# Fitting a minibinder to V-type ATP synthase subunit F

A phenylalanine on a helix marks this binding site, amid a broad, mostly nonpolar surface of helices, strands and loops. The target is V-type ATP synthase subunit F from an unclassified member of the Bacillota, and the binder is a 75-residue minibinder with five strands. All structures here are computed, and each effect on binding is a judgment drawn from a prediction of the interface, not a measurement.

Target sequence: MHKIAVIGDEDSILGFRALGVSVFPVRSGKEAETALRSAARQGYAVIYITEGYAGEIIDAITEYGRKPLPVVLTIPDFRGNRGAAMEKIRRTVEKALGADILFGKEGNA

Starting binder sequence: SDKLVVERDVERFTKDGKLVVVLITTVTLGDLVLTNRKEATIDLKKKRVEQKMRVVARRGGKTVTLTSRRTFPLN

Co-folded model of the target and the binder:
């Protein structure tokens, strides 16, 4: 029953253990990428990665964004601002600006 | 067996001359619910982005909450 995994520094992800979610503590970007690829091979459907490590392995995360599964999502670090923010914010800006130019109706939610 | 549901919602609007984009992803598996809310406020004049992110994960009476806020250039 491998549905949801959380990857990140121990301090940030410890609390998820109390919810019965599979947690994978890592200490480097290299370990985070290995854990991401391992969780994907094990059939986890949703994989959360803390911001700091997500920024270090953005290319690997982007690779999975082209597939329906796994869904890879970024979560805050415990400290809230660790590491370079190689977030998906560029895609957010591009999507917002492109949608406004192309259709003008993307804000129907 | 519990069904895994992933729901996504995107809202876009302008406030005080800035573009605001809100991305909400909700993951549900049985009684476990995780909501990831990312809000980006884009100031095109100053070429800066303010990002707020909040994750709330709940199961039964237990809750985990993580938040972050950052500001960075739009380059």
């Amino acid at each position: 029953m491998h549905k949801i995994a959380v990857i990140g520094d121990e301090d940030s992800i410890l609390g998820f253990r109390a919810l019965g979610v599979s947690v994978f503590p890592v200490r480097s970007g290299k370990e985070a990428e290995t854990a991401l690829r391992s969780a994907a091979r094990q059939g986890y459907a949703v994989i959360y990665i803390t911001e700091g490590y997500a920024g270090e392995i953005i290319d690997a995360i982007t690779e999975y964004g082209r597939k329906p599964l796994p869904v890879v999502l970024t979560i805050p670090d415990f400290r809230g601002n660790r590491g370079a923010a190689m977030e998906k914010i560029r895609r957010t800006v591009e999507k917002a600006l492109g949608a406004d130019i192309l259709f003008g109706k993307e804000g129907n939610a | 067996s519990d069904k895994l549901v992933v729901e996504r919602d995107v809202e876009r609007f302008t406030k005080d001359g800035k573009l605001v984009v809100v991305l909400i992803t909700t993951v549900t598996l049985g009684d476990l619910v995780l909501t990831n809310r990312k809000e980006a406020t884009i100031d095109l004049k100053k070429k800066r982005v303010e990002q707020k992110m909040r994750v709330v994960a709940r199961r039964g009476g237990k809750t985990v909450t993580l938040t972050s806020r950052r500001t960075f250039p739009l380059n």

Every substitution is in the binder. Each mutant is made from the best design so far and compared with it.

## The rim of the interface

Arg12 to Trp, on strand 1, is predicted to be deleterious. The arginine only grazes target Ala99, whereas the tryptophan lies against target Asp100, Ile101 and Lys105. The added contact does not explain the decline, and the starting design stays.

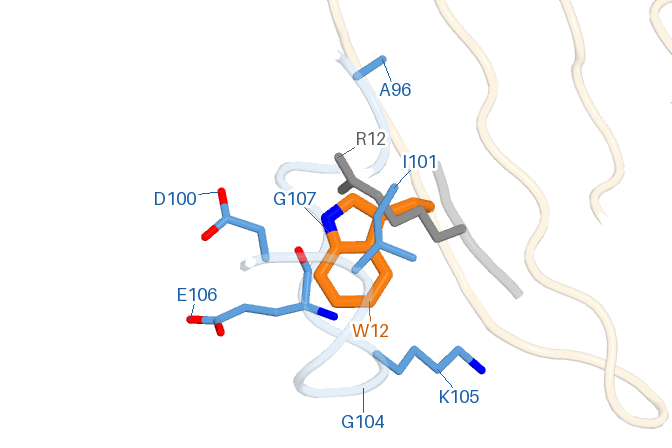
Arg12 to Trp, with the old side chain in gray, the new one in orange, and target residues including Asp100, Ile101 and Lys105 in blue. Dashes in these pictures mark polar contacts in a single prediction; the description keeps to bonds found in a majority of the models.

With Arg70 to Ala, on strand 5, computed binding goes up. The arginine rests on target Glu51 and forms a salt bridge with it, while the alanine makes no lasting contact. Binder Met53 also loses its packing against target Thr74. Lost contacts alone cannot explain a gain, but the salt bridge may not repay the cost of ordering and desolvating a long, charged side chain. Ala70 is carried forward.

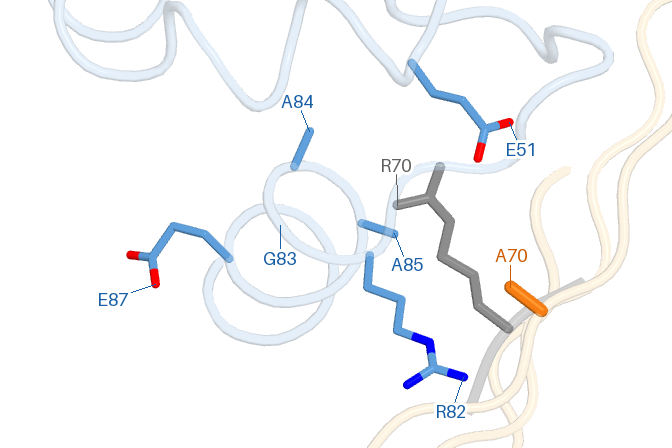
Arg70 to Ala, shown with target Glu51, Arg82 and Glu87.

Leu74 to Lys, in the binder's terminal loop, is predicted to be neutral. The leucine has no stable partner on the target and the lysine merely brushes target Asn81, so little changes at the interface. Leu74 stays.

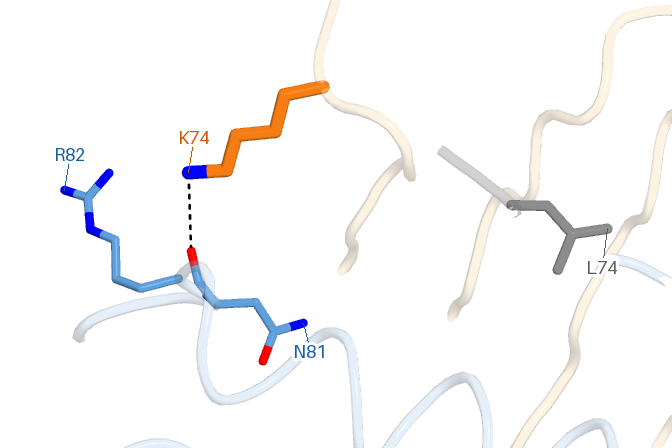
Leu74 to Lys near target Asn81 and Arg82, with the old binder laid onto the new pose.

Lys47 to Tyr, on strand 4, leaves computed binding about where it is. Neither side chain engages the target consistently, and the substitution is not kept.

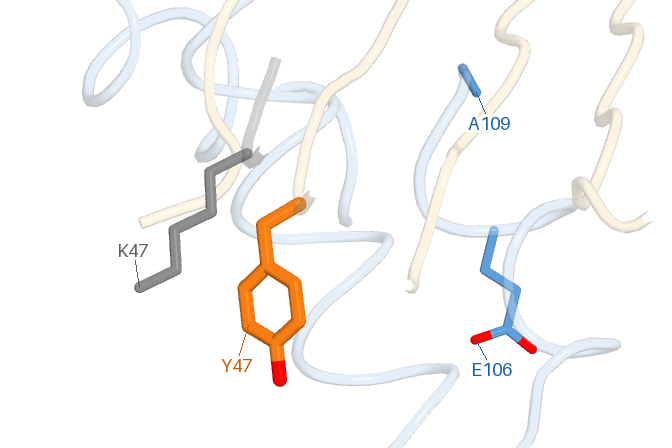
Lys47 to Tyr, shown with target Glu106 and Ala109.

## The strands facing target Phe16, Leu19 and Pro76

The mutant with Leu32 to Val, on strand 3, is expected to be a weaker binder. Leucine packs against target Leu19, but the shorter valine only skims target Leu19 and Val21. Binder Leu34 loses target Phe16 and binder Leu4 loses target Ile4, although binder Leu29 and Met53 pick up target His2 and Thr74, respectively. Leucine's shape probably helps seat this nonpolar patch, and it is retained.

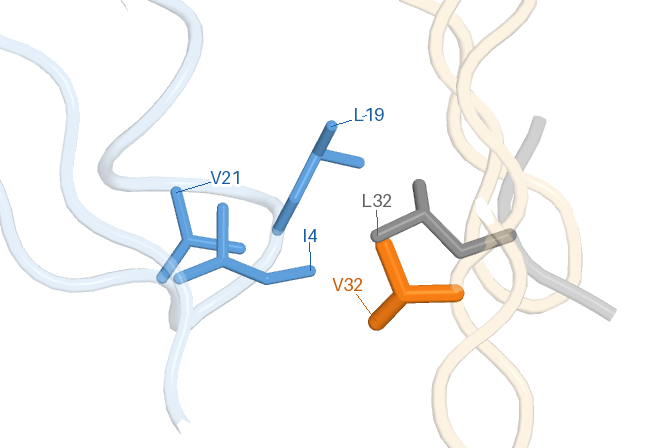
Leu32 to Val beside target Ile4, Leu19 and Val21.

Met53 to Ser, on strand 4, is predicted to be beneficial. Methionine lies on target Ile75 and Pro76, while serine keeps the proline contact and adds a hydrogen bond to target Glu51. Binder Lys38 now forms a salt bridge with that glutamate, packs against target Thr74 and hydrogen-bonds to its backbone. A plausible reading is that the small hydroxyl side chain suits the carboxylate and leaves room for the lysine. Ser53 joins Ala70 in the best design so far.

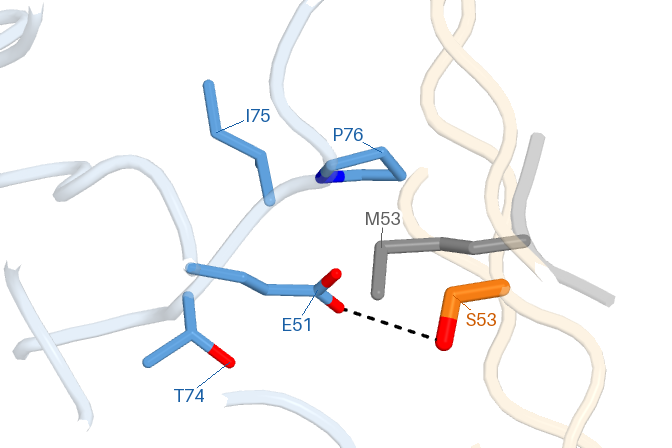
Met53 to Ser among target Glu51, Thr74, Ile75 and Pro76.

When Leu66 to Tyr is combined with Ser68 to Ala, both on strand 5, computed binding goes down sharply. Tyrosine keeps leucine's contacts with target Phe16 and Pro76, adds target Ser12 and Phe78, and hydrogen-bonds to the backbone of that serine. Binder Asn36 also gains a hydrogen bond and packing with target Tyr48.

Alanine, however, holds only target Pro76, giving up the hydrogen bond to target Glu51 and the contact with target Gly80. Binder Ser53 lets go of the glutamate too, and binder Lys38 leaves target Thr74. Damage to this polar network may outweigh the gains, but the two substitutions cannot be judged separately. Neither is kept.

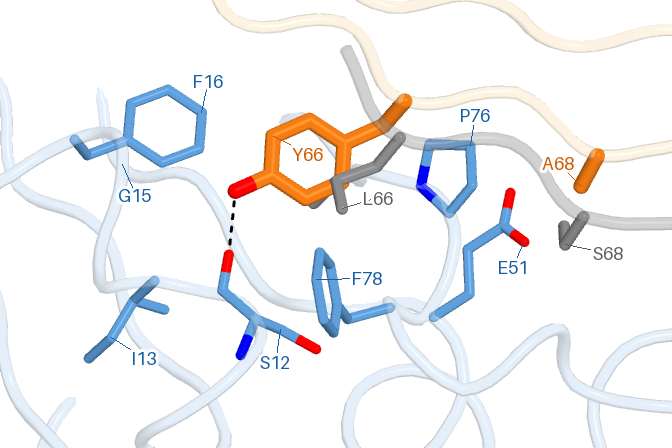
Leu66 to Tyr and Ser68 to Ala, with target Ser12, Phe16, Glu51, Pro76 and Phe78.

Val64 to Phe together with Phe72 to Met, also on strand 5, is predicted to be harmless. Position 64 still covers target Gly15 and Phe16 but loses target Leu19, as does binder Leu32. Position 72 moves from target Arg90 to target Met86 and Ile89. These packing changes may offset one another, and the pair is not adopted.

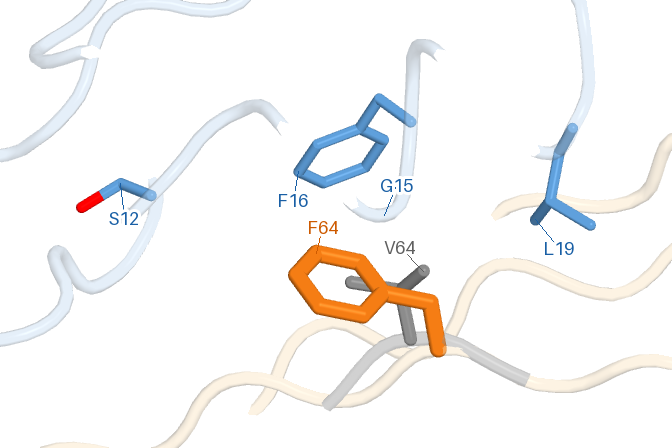
Val64 to Phe against target Ser12, Gly15, Phe16 and Leu19.

Computed binding hardly moves with Arg59 to Ser, on strand 4. Both side chains touch target Leu19, but only arginine hydrogen-bonds to its backbone, which suggests that this bond adds little. Arg59 remains.

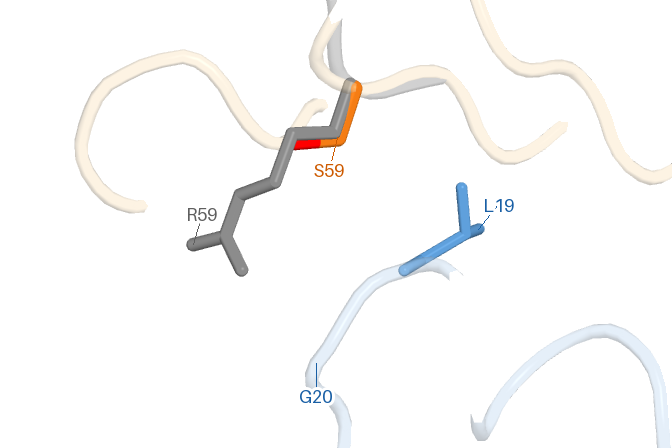
Arg59 to Ser next to target Leu19 and Gly20.

## The flanking helices and the loop after target Pro76

On strand 2, the binder's own Leu19 to Met is predicted to be neutral. Methionine reaches target Leu97, where leucine has no regular contact. This extra packing seems too peripheral to matter, and the best design so far is unchanged.

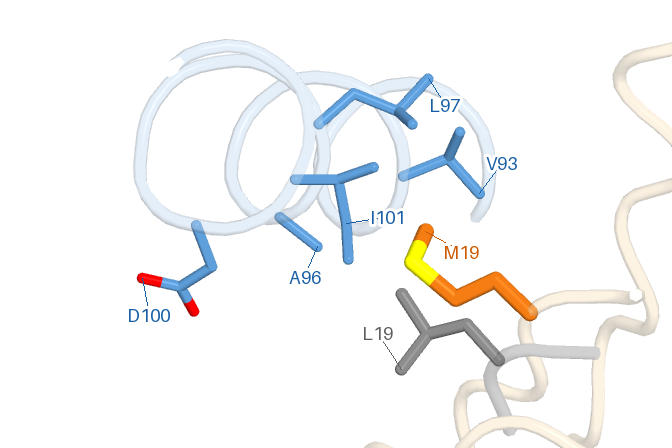
Binder Leu19 to Met, with target Val93, Ala96 and Leu97.

Leu32 to Met on strand 3, paired with Arg69 to Glu on strand 5, is predicted to be very harmful. In the best design so far, Leu32 spans target Leu19 and Val21, but methionine holds only the valine. Glutamate loses the arginine's faint touch on target Gly80. Packing also disappears between binder Leu34 and target Phe16, and between binder Lys38 and target Thr74.

Both mutants at position 32 thus lose the neighboring contact with target Phe16, hinting that leucine supports it, although the charge reversal at position 69 may contribute here. The pair is discarded.

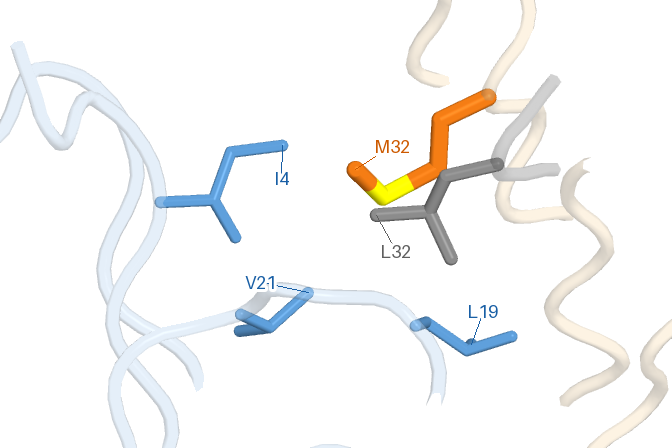
Leu32 to Met beside target Ile4, Leu19 and Val21.

With Ser68 to Trp, the mutant is expected to be a much weaker binder. The indole touches target Pro76, but the serine's hydrogen bond to target Glu51 and its contact with target Gly80 are gone. Binder Ser53 again loses its bond to the glutamate. Elsewhere, binder Leu32 loses target Val21 and binder Leu44 gains target Leu102. Because a small and a large replacement both accompany the same broken hydrogen bonds, the hydroxyl is probably what matters. Ser68 stays.

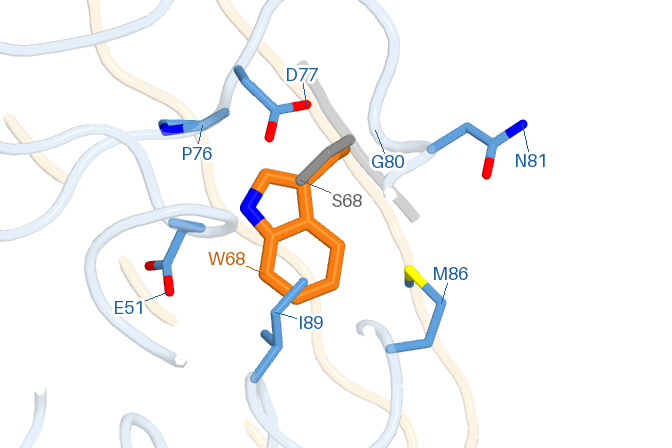
Ser68 to Trp, with target Glu51, Pro76 and Gly80.

## The middle of the sheet

Asn36 to Leu on strand 3, with Val55 to Ile on strand 4, is predicted to be helpful. Position 36 trades a hydrogen bond to the backbone of target Thr74 for packing against target Leu73 and Ile75. Position 55 stays on target Ile75 and Pro76 with a slightly larger side chain. Binder Lys38 gives up its salt bridge to target Glu51 and its packing against target Thr74.

Fuller burial of this nonpolar target strand likely outweighs those losses, though neither substitution can take the credit alone. Both are carried forward.

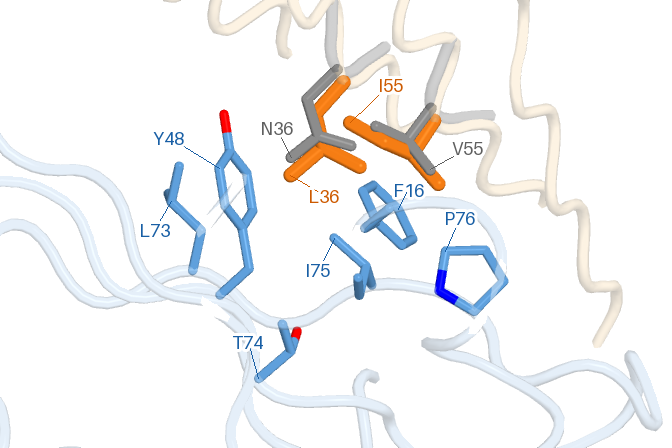
Asn36 to Leu and Val55 to Ile, with target Leu73, Thr74, Ile75 and Pro76.

Ala57 to Phe plus Arg58 to Leu, on strand 4, is predicted to be strongly deleterious. Beforehand, the alanine sits against target Phe16 and the arginine just reaches target Leu19. The mutant cannot be placed reliably on the target, so its contacts are unknown. Crowding between the two aromatic rings is one guess, and neither substitution is kept.

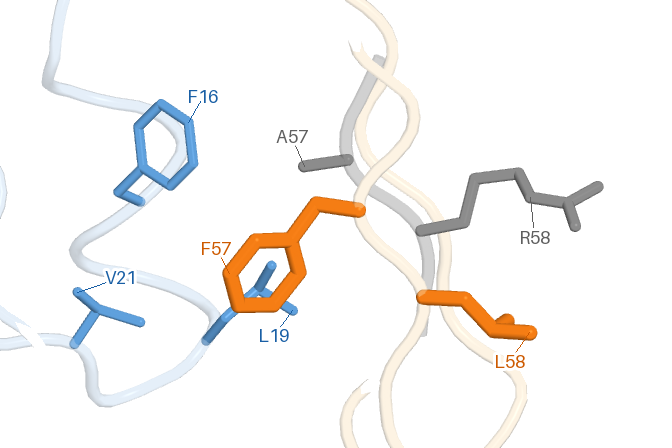
Ala57 to Phe and Arg58 to Leu, with target Phe16, Leu19 and Val21.

For Ala40 to Thr, on strand 3, computed binding is essentially unchanged. The contact shifts from target Ile89 to target Thr92, while binder Phe72 takes up target Ile89 and binder Val49 meets target Val93. This helix appears to accept either arrangement, and Ala40 remains.

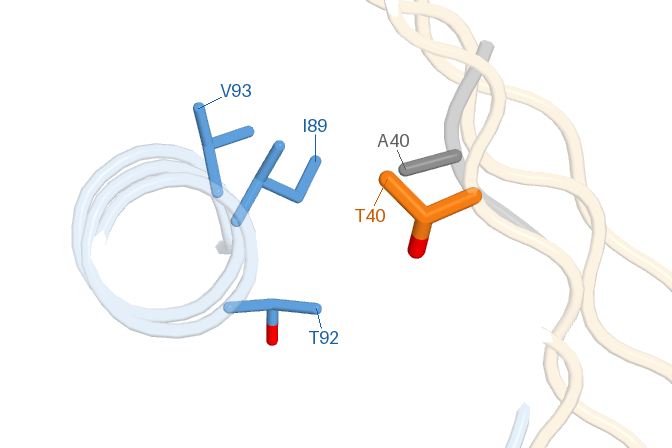
Ala40 to Thr facing target Ile89, Thr92 and Val93.

## The outer strands

Val6 to Leu, on strand 1, is predicted to be harmless. A glancing contact with target Val46 gives way to packing against target Val71, while binder Leu32 loses target Leu19. The trade seems even and is not carried forward.

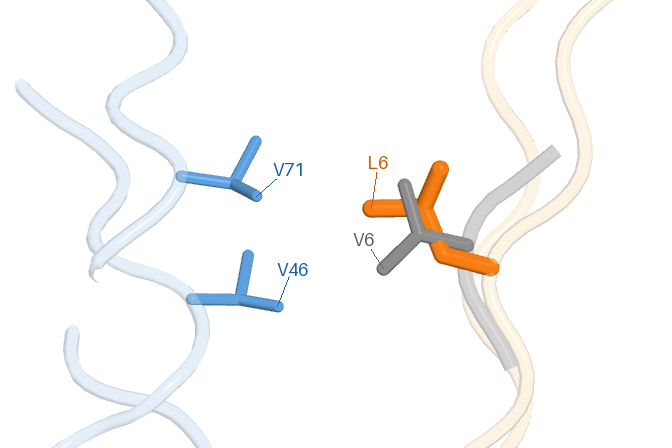
Val6 to Leu near target Val46 and Val71.

With Arg8 to Asp on strand 1 and Val64 to Ala on strand 5, computed binding goes down. Aspartate loses the arginine's marginal contact with target Val71. Valine covers target Gly15, Phe16 and Leu19, but alanine reaches only the glycine. Binder Leu32 and Arg59 also stop packing against target Leu19, while binder Ile55 gains target Tyr48 and binder Leu66 gains target Asp77. Uncovering the helix is a likely cause, though the new charge could share the blame. The pair is dropped.

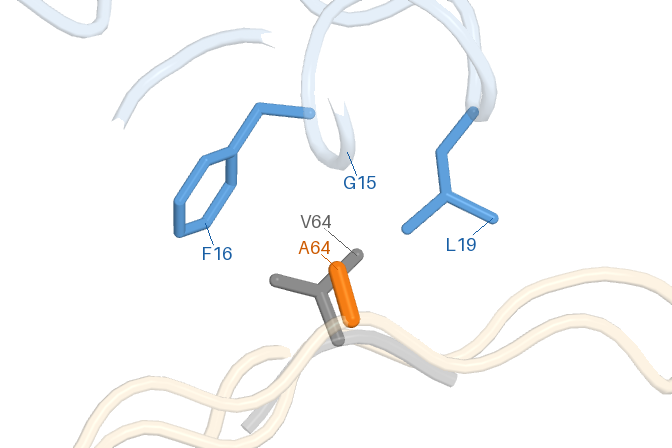
Val64 to Ala, with target Gly15, Phe16 and Leu19.

Leu4 to Val, in the opening loop, together with Val64 to Thr is predicted to be neutral. Position 4 slides from target Ile4 to target Lys3. Threonine, shaped much like valine, keeps target Gly15 and Phe16. Both it and binder Leu32 lose target Leu19, and binder Leu66 gains target Asp77. All the replacements at position 64 lose target Leu19, but only alanine also loses target Phe16, so the ring may be the more important partner. These substitutions are not kept.

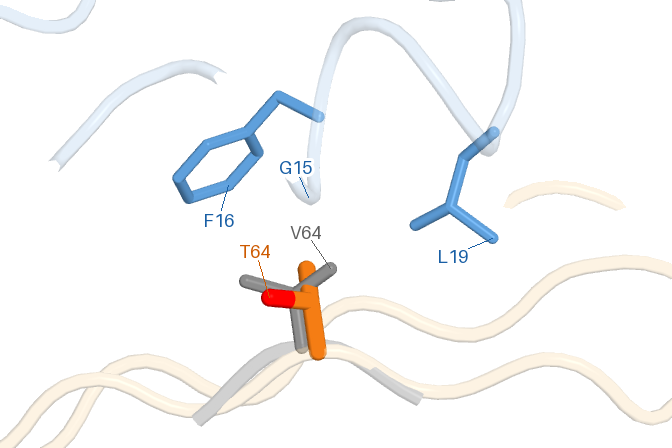
Val64 to Thr, with target Gly15, Phe16 and Leu19.

## The whole interface

The best design overall carries Asn36 to Leu, Met53 to Ser, Val55 to Ile and Arg70 to Ala. It is expected to be a much stronger binder than the starting design, and its interface is predicted with confidence.

Final binder sequence: SDKLVVERDVERFTKDGKLVVVLITTVTLGDLVLTLRKEATIDLKKKRVEQKSRIVARRGGKTVTLTSRATFPLN

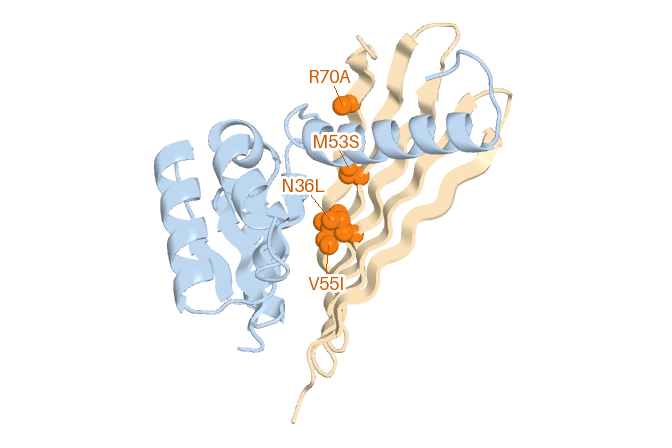
The final complex, with the target in pale blue, the binder in pale orange, and side chains that differ from the start as orange spheres.

The predictions favor a closely fitted aliphatic center, with binder Leu36 and Ile55 covering target Leu73, Ile75 and Pro76. Around target Phe16, they favor leucines at binder positions 34 and 66, a small residue at 57, and a side chain at 64 large enough to reach the ring. Leucine is also preferred at position 32, against target Leu19 and Val21.

Near target Glu51, the predictions favor small polar side chains, with serine at binder positions 53 and 68, and alanine over arginine at 70. In the final model, Ser68 holds the hydrogen bond to the glutamate, Ser53 rests on target Pro76, and binder Lys38 hydrogen-bonds to target Thr74.

Extra contacts at the rim bring no computed gain. The predictions argue against tryptophan at 12, replacing Ser68 or reshaping Leu32 and, on evidence from paired substitutions only, against bulk at 57 or alanine at 64.